# Shaping a nanobody to fit a thioredoxin-like protein

The target is a thioredoxin-like protein from Lachnospiraceae, possibly one domain of a longer chain.

Target sequence: MQVTLIVLFAHWCPKCNMMMPVVDEIEEVYKEQLEVVRIDIEKETEIAKDYSIQIVPTFVIMKQGNEVMRMAGIIGEEILKKRIETVIGK

Starting nanobody: QVQLVESGGGLVQAGGSLRLSCAVSGRISFVRAIGWFRQAPGKEREFVATIIFVRNRTLYADSVKGRFTISRDTAKNMVFLQMNSLKIEDTALYYCAVKPLRSRGRTESADGYTYWGQGTQVTVSS

A model of the two together, with the target as the first chain:
């Protein structure tokens, strides 16, 4: 069973830069259960269009090919971890 | 990584309907989109329809828009192509294919679709 955290970002985005350390820690902590995919909205424009985002950063959690959760902007580390753990099935 | 098996092809009279199925197995979280393509004898393979897994967004070739519907049963990992108002020119070998999550480019192009089924024949008679 596969769970993927999609992170849509841009290099000019200060909020994205603030969130990347949180994403890096989440990737390490959950590396056996979670795949993290970072999408640069300026370099991967066609892939980014699939997600129909309006702001960055946007976080999308996919489980078994289904979008199960979406969050945007600054998200507290504890909140994001709890959301991920709910999807992984802890 | 991903395996695809098509079914549901057959012989049908013009104006009739057929539903194609694509059973998908393997690493489903790896999928960006599943598309249907078709190839008639002597012609190049052409795009028919695609479903993009994030929010199940659909796109169609102009030649089938309004007549064909792509859909997905997420619980069964099935993708369907409902074909209504079939025309003789819809006769072709129909393939489902997977475009992986990190494959760039438009989903309406066969480029970047890396896993393909064997195909199922649809024949429309007058």
């Amino acid at each position: 069973m596969q769970v993927t955290l999609i992170v849509l970002f841009a290099h000019w985005c200060p909020k994205c830069n603030m969130m990347m350390p949180v994403v890096d820690e989440i990737e390490e902590v959950y590396k056996e259960q979670l795949e993290v995919v970072r999408i640069d909205i300026e370099k991967e424009t066609e892939i980014a269009k699939d997600y129909s985002i309006q702001i960055v950063p946007t976080f999308v959690i996919m489980k078994q090919g289904n979008e199960v959760m979406r969050m945007a902007g600054i998200i507290g580390e504890e909140i994001l971890k709890k959301r991920i753990e709910t999807v992984i099935g802890k | 990584q991903v395996q695809l098996v098509e079914s549901g092809g057959g012989l049908v009279q013009a104006g009739g309907s057929l539903r194609l199925s694509c059973a998908v197995s393997g690493r489903i979280s790896f999928v960006r989109a599943i598309g249907w393509f078709r190839q008639a004898p002597g012609k190049e393979r052409e795009f028919v329809a695609t479903i993009i897994f994030v929010r199940n967004r659909t796109l169609y070739a102009d030649s089938v828009k309004g007549r064909f519907t792509i859909s997905r049963d997420t619980a069964k990992n099935m993708v369907f192509l409902q074909m209504n108002s079939l025309k003789i020119e819809d006769t072709a070998l129909y393939y489902c294919a997977v475009k992986p999550l990190r494959s760039r480019g438009r989903t309406e192009s066969a480029d970047g679709y890396t896993y393909w089924g064997q195909g199922t024949q649809v024949t429309v008679s007058s």

The site spans a helix bearing Glu46, Ile47, Asp50 and Tyr51, neighboring strands with Glu35, Val37 and Met62, and the turn at Gln64 and Gly65. Every structure and outcome here is computed, and none has been confirmed by experiment.

Numbering runs sequentially along each chain, with no antibody scheme. Swapped residues belong to the nanobody, and the partners they touch belong to the target.

## CDR2 and its neighbors

We begin with Ile52→Val/Phe53→Tyr/Arg55→Leu. Ile52 rests on Asp50, Phe53 on Gly65, and Arg55 pairs with Glu67 near Arg70. Predicted binding worsens sharply, and no reliable pose emerges. Leucine cannot form that salt bridge, which may contribute.

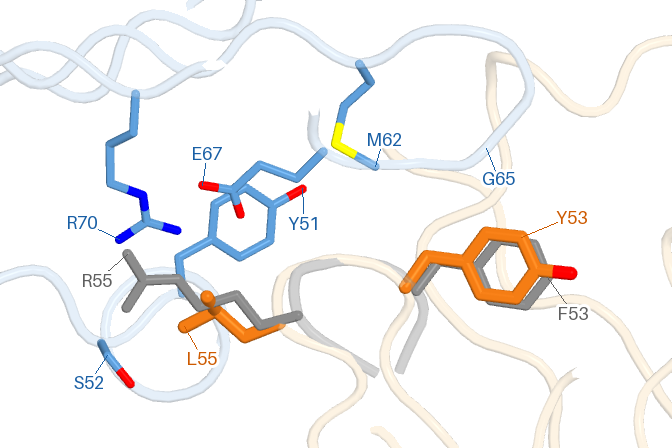
Arg55→Leu and Phe53→Tyr near target Gly65, Glu67 and Arg70, with old side chains gray, new ones orange and target residues blue. These views use one predicted model apiece and draw its polar contacts as dashes; the text goes by what most predictions agree on, which may be fewer bonds.

In Phe53→Val/Leu101→Gln/Ser103→Tyr/Arg106→Leu, the old residues meet Gly65 and Val37 and graze Ile47 and Glu46, respectively. It would seem that predicted affinity ends up far lower. The placement is uncertain, but polar glutamine may suit greasy Val37 poorly.

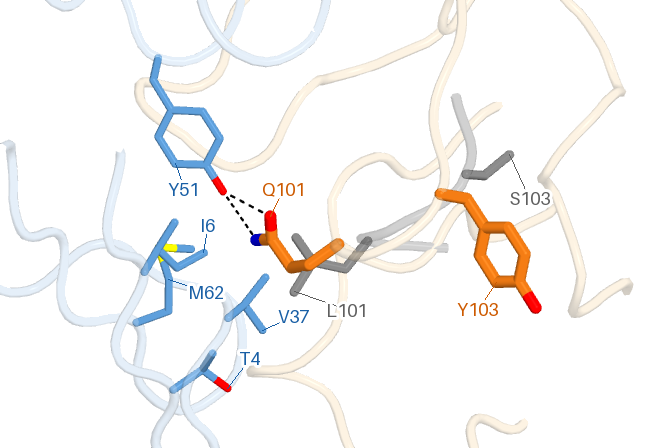
Leu101→Gln and Ser103→Tyr near target Ile6, Val37 and Tyr51.

Next comes Ile34→Val/Phe53→Leu/Val54→Ile/Gly105→Ser. Ile34 has no lasting partner, Phe53 covers Gly65, Val54 touches Asp50, Tyr51 and Met62, and Gly105's backbone hydrogen-bonds to Glu46. The modelled grip loosens. Ile54 reaches Val60 and Glu67, but Leu53 and Ser105 only skim their partners, perhaps costing more than is gained.

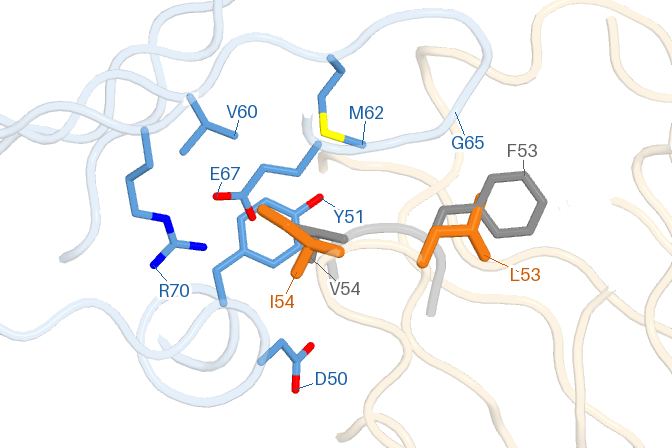
Val54→Ile and Phe53→Leu near target Tyr51, Val60, Met62 and Gly65.

## CDR1 and CDR3 along the strands

Arg27→His/Ser29→Asp/Arg102→Leu alters a salt bridge to Glu35, a contact with Gln2, and a glancing touch on Val37 and Ile47. Carrying these swaps, the nanobody is predicted to bind more strongly, and this becomes the best design so far. His27 gives up the bridge, Asp29 stays against Gln2, and Leu102 settles onto Val37. That hydrophobic match may help, though no swap is tested alone.

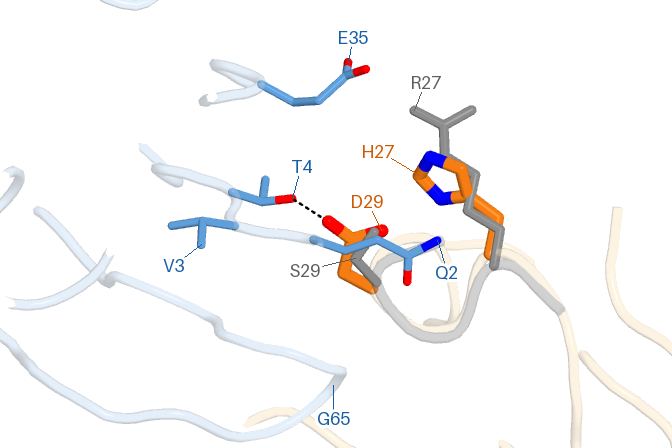
Ser29→Asp and Arg27→His near target Gln2, Val3 and Glu35.

From that base comes Gly26→Arg/Ile28→Val/Asp29→Glu/Arg32→Leu. Gly26 is free, Ile28 meets Gln64, Asp29 meets Gln2, and Arg32 lies on Ile47 while pairing with Asp50. The set probably impairs binding severely, by prediction. No convincing pose remains, possibly because leucine leaves Asp50 without its countercharge.

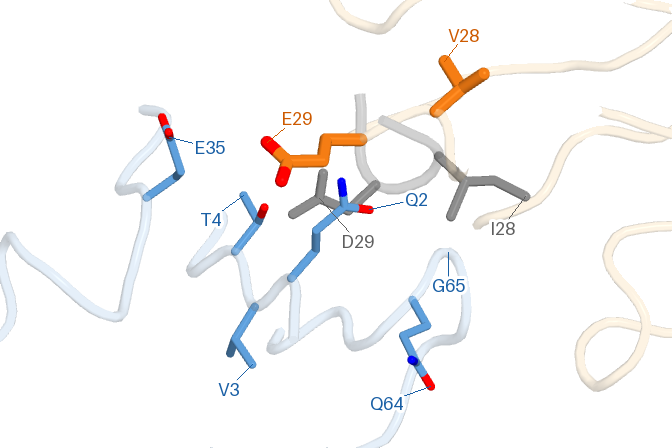
Asp29→Glu and Ile28→Val, overlaid on the earlier design's pose, near target Gln2, Gln64 and Gly65.

Leu102→Tyr/Ser103→Gly/Arg106→Tyr changes residues that sit on Val37, brush Ile47 and make a backbone hydrogen bond to Glu46. It is computed to be unfavorable for binding. Tyr102 keeps Val37 and Gly103's backbone bonds to Glu44, but Tyr106 merely leans on Glu46. The nanobody's Arg104 also cedes its Glu44 salt bridge to Arg32, suggesting a less suitable loop arrangement.

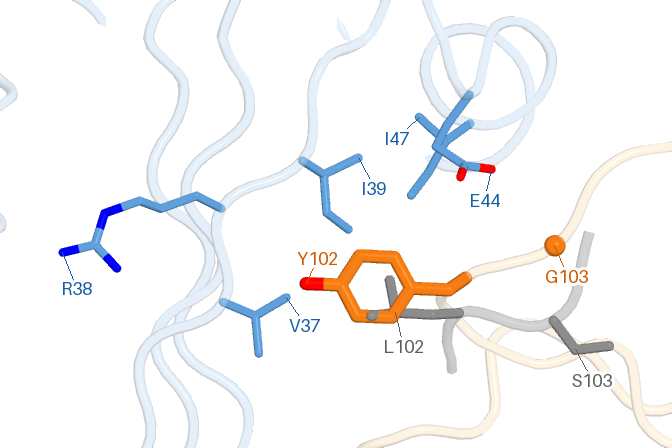
Leu102→Tyr and Ser103→Gly near target Val37, Glu44 and Ile47.

## Around the helix and the turn

Before Asp29→Tyr/Val54→Ile/Arg55→Phe, Asp29 touches Gln2, Val54 touches Asp50 and Tyr51, and Arg55 sits near the like-charged Arg70. Modelled binding worsens greatly, with no settled pose. Removing a possible repulsion is evidently not enough, and three larger or stiffer side chains may crowd the interface.

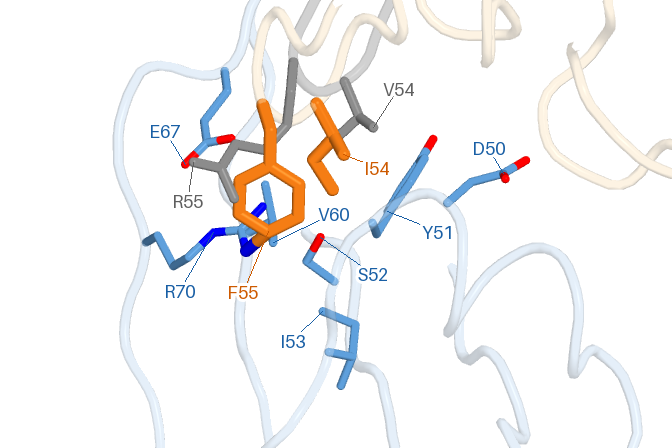
Arg55→Phe and Val54→Ile near target Asp50, Tyr51 and Arg70.

Asp29→Trp/Phe53→Pro/Ser103→Tyr/Gly105→Ser replaces residues facing Gln2, Gly65, Ile47 (lightly) and Glu46. Affinity, it would seem from the prediction, falls a long way. No dependable complex forms. Proline may distort CDR2, while losing glycine could restrict the backbone that bonds to Glu46.

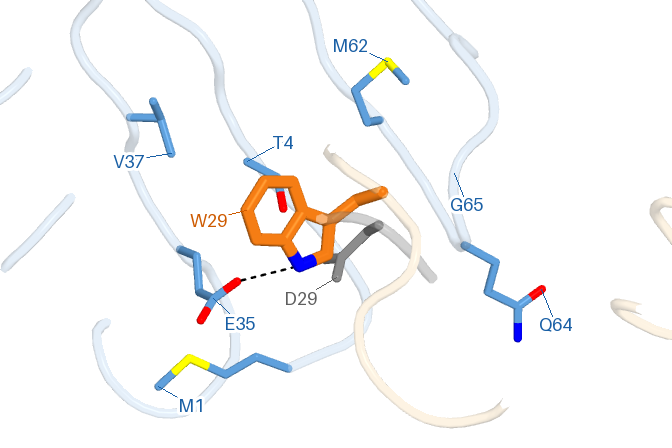
Asp29→Trp near target Thr4, Glu35 and Gln64.

With Arg32→Tyr/Arg55→Tyr/Leu102→Trp/Arg104→Asn, the outgoing residues pair with Asp50, neighbor Arg70, touch Val37 and pair with Glu44. The predicted grip loosens drastically, leaving the pose unresolved. Stripping three positive charges from a binder that faces an acidic surface is a plausible cause.

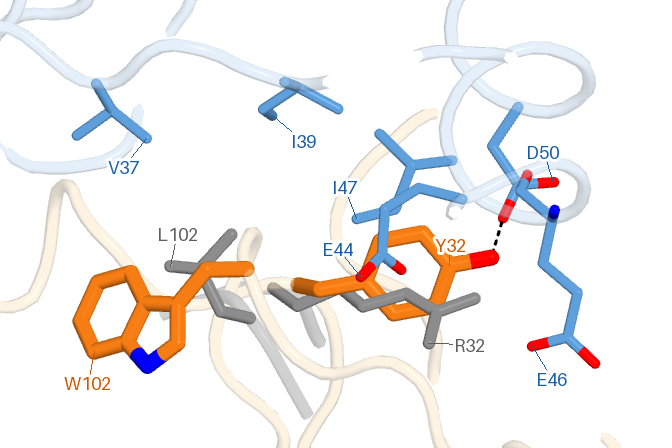
Arg32→Tyr and Leu102→Trp near target Val37, Ile47 and Asp50.

## Positions facing Glu35 and Asp50

In His27→Tyr/Asp29→Asn/Phe30→Trp/Phe53→Glu, His27 has no regular partner, while the others contact Gln2, Glu35 and Gly65. This nanobody forms a much weaker modelled interaction than the best design so far. Its position is uncertain, but glutamate seems a poor substitute for a flat ring lying on glycine.

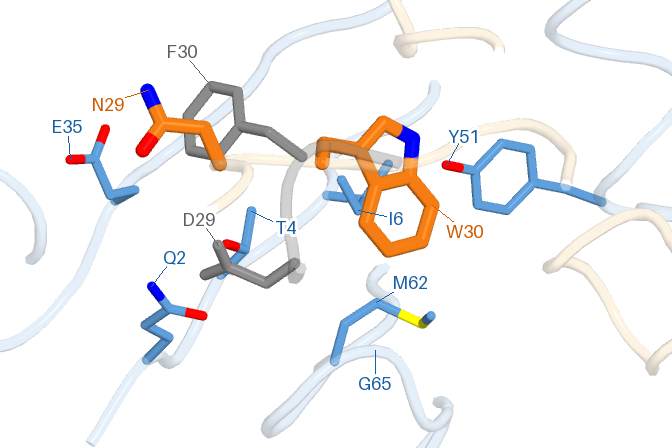
Asp29→Asn and Phe30→Trp, overlaid on the earlier design's pose, near target Gln2, Thr4 and Glu35.

Phe30→Asn/Arg32→Phe/Phe53→Leu/Val54→Ile reworks contacts with Glu35, Ile47, Asp50, Gly65 and Tyr51. The prediction is that it probably does heavy damage to binding. No pose can be trusted, and the missing Arg32 salt bridge is again a suspect.

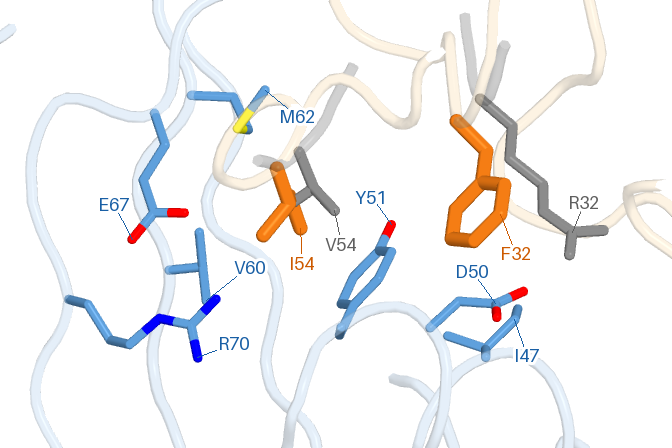
Val54→Ile and Arg32→Phe near target Ile47, Asp50 and Tyr51.

Phe30→Ile/Ile52→Phe/Arg106→Tyr changes residues that meet Glu35, Asp50 and Glu46. It is strongly unfavorable for predicted binding. With no credible pose, contacts cannot explain why, although phenylalanine may be too bulky beside Asp50.

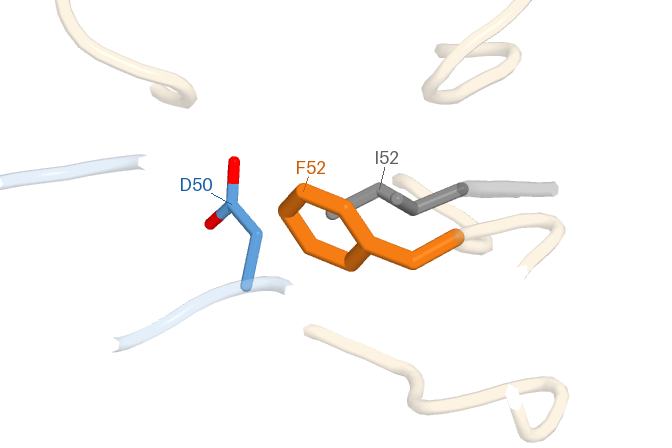
Ile52→Phe beside target Asp50.

In Gly26→Gln/Ile28→Leu/Arg32→Ile/Arg104→Pro, Gly26 is unengaged, Ile28 rests on Gln64, and the arginines pair with Asp50 and Glu44. Computed binding worsens steeply, and the nanobody finds no clear seat. Neither salt bridge is possible now, which likely matters.

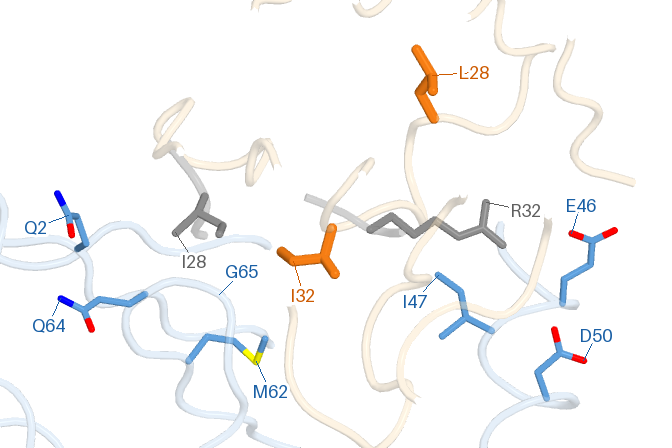
Arg32→Ile and Ile28→Leu near target Ile47, Asp50 and Gln64.

## The patch around Val37

His27→Arg/Val54→Ile/Leu102→Arg/Thr107→Ser restores two original arginines. His27 and Thr107 lack steady partners, Val54 touches Asp50 and Tyr51, and Leu102 covers Val37. It would seem that modelled affinity is lower. Arg27 only grazes Gln2 and Glu35, Ile54 shifts toward Val60 and Met62, Arg102 bonds to Arg38's backbone, and Ser107 bonds to Asp50. These gains may not repay losing the Val37 contact, Ile28's hold on Gln64 and Arg104's salt bridge.

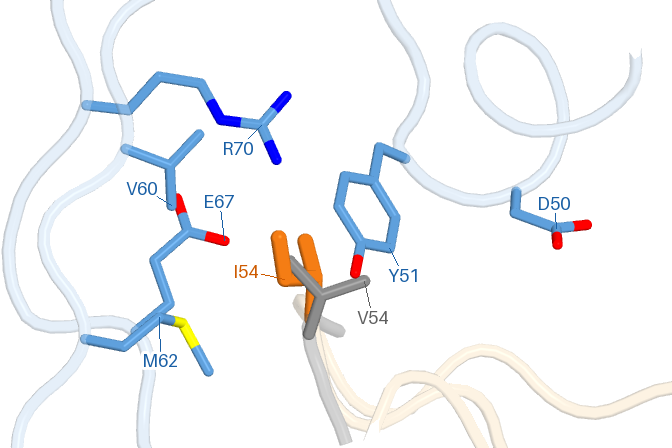
Val54→Ile near target Tyr51, Val60 and Met62.

Phe30→Tyr/Leu102→Tyr/Arg106→Lys alters the residues on Glu35, Val37 and Glu46. The computed grip loosens dramatically. Tyr30 adds a hydrogen bond to Glu35 and Tyr102 keeps Val37, but neither Lys106 nor the nanobody's Gly105 retains a backbone bond to Glu46. That loss may unseat CDR3, though the contacts hardly explain so large a drop.

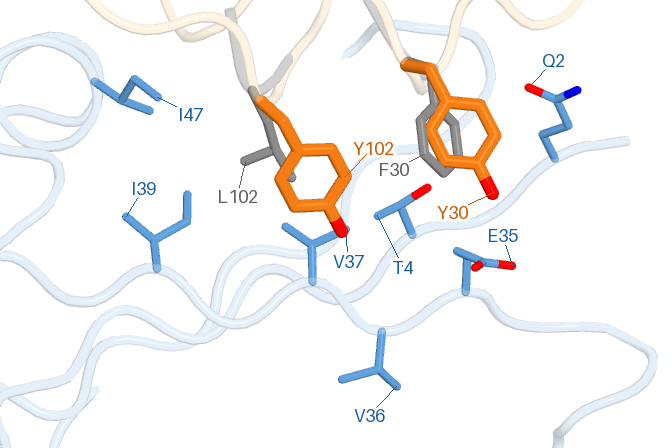
Leu102→Tyr and Phe30→Tyr near target Glu35, Val37 and Ile39.

In Phe30→Met/Ile52→Val/Arg57→Leu/Leu102→Met, the old residues at 30, 52 and 102 touch Glu35, Asp50 and Val37, while Arg57 now has no steady partner. Carrying these swaps, the nanobody is expected to bind more strongly than the best design so far, and they are kept. Met30 and Val52 retain their partners, Leu57 joins in at Asp50, and Met102 spreads across Val37, Ile39 and Glu44. The nanobody's Arg55 also comes to rest on Tyr51 and Ser52. Flexible side chains may follow this surface better, but the credit is shared.

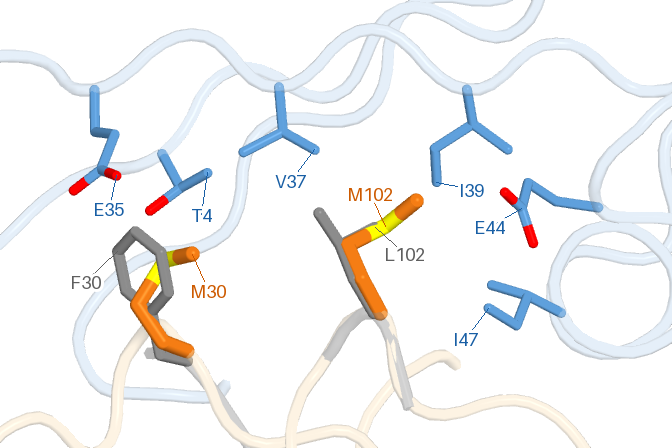
Leu102→Met and Phe30→Met near target Glu35, Val37, Ile39 and Glu44.

## What this target wants

That design is the best overall, with a moderately confident predicted interface. It differs from the start by Arg27→His/Ser29→Asp/Phe30→Met/Ile52→Val/Arg57→Leu/Arg102→Met.

Final nanobody: QVQLVESGGGLVQAGGSLRLSCAVSGHIDMVRAIGWFRQAPGKEREFVATIVFVRNLTLYADSVKGRFTISRDTAKNMVFLQMNSLKIEDTALYYCAVKPLMSRGRTESADGYTYWGQGTQVTVSS

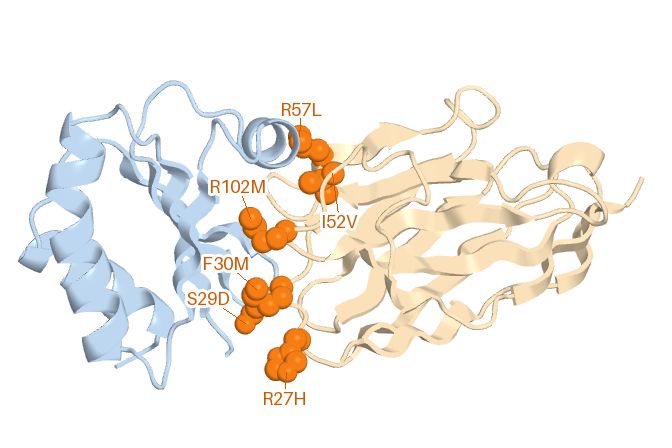
The whole final complex, with the target pale blue, the nanobody pale orange and side chains that differ from the start as orange spheres.

Since swaps always came in groups, each preference is an inference. The predictions favor nanobody arginines at 32 and 104, facing the target's Asp50 and Glu44, and a glycine at 105 whose backbone reaches Glu46. Over the target's Val37, they favor Leu101 and a flexible hydrophobic residue at 102, either leucine or methionine.

In CDR2, they favor Phe53 against the target's Gly65, with Val52, Val54 and Leu57 around Asp50. In CDR1, Ile28 rests on Gln64, Met30 covers Glu35, and Asp29 ends up hydrogen-bonded to the backbone of Val3, Gln64 and Gly65. The nanobody's framework residues Arg72 and Thr74 bond to the target's Asn66.

The predictions argue against aromatic rings at nanobody positions 29 and 102, isoleucine at 54, and replacing Arg32, Phe53, Arg55, Arg104 or Arg106. Every design containing one of those changes is predicted to bind less well.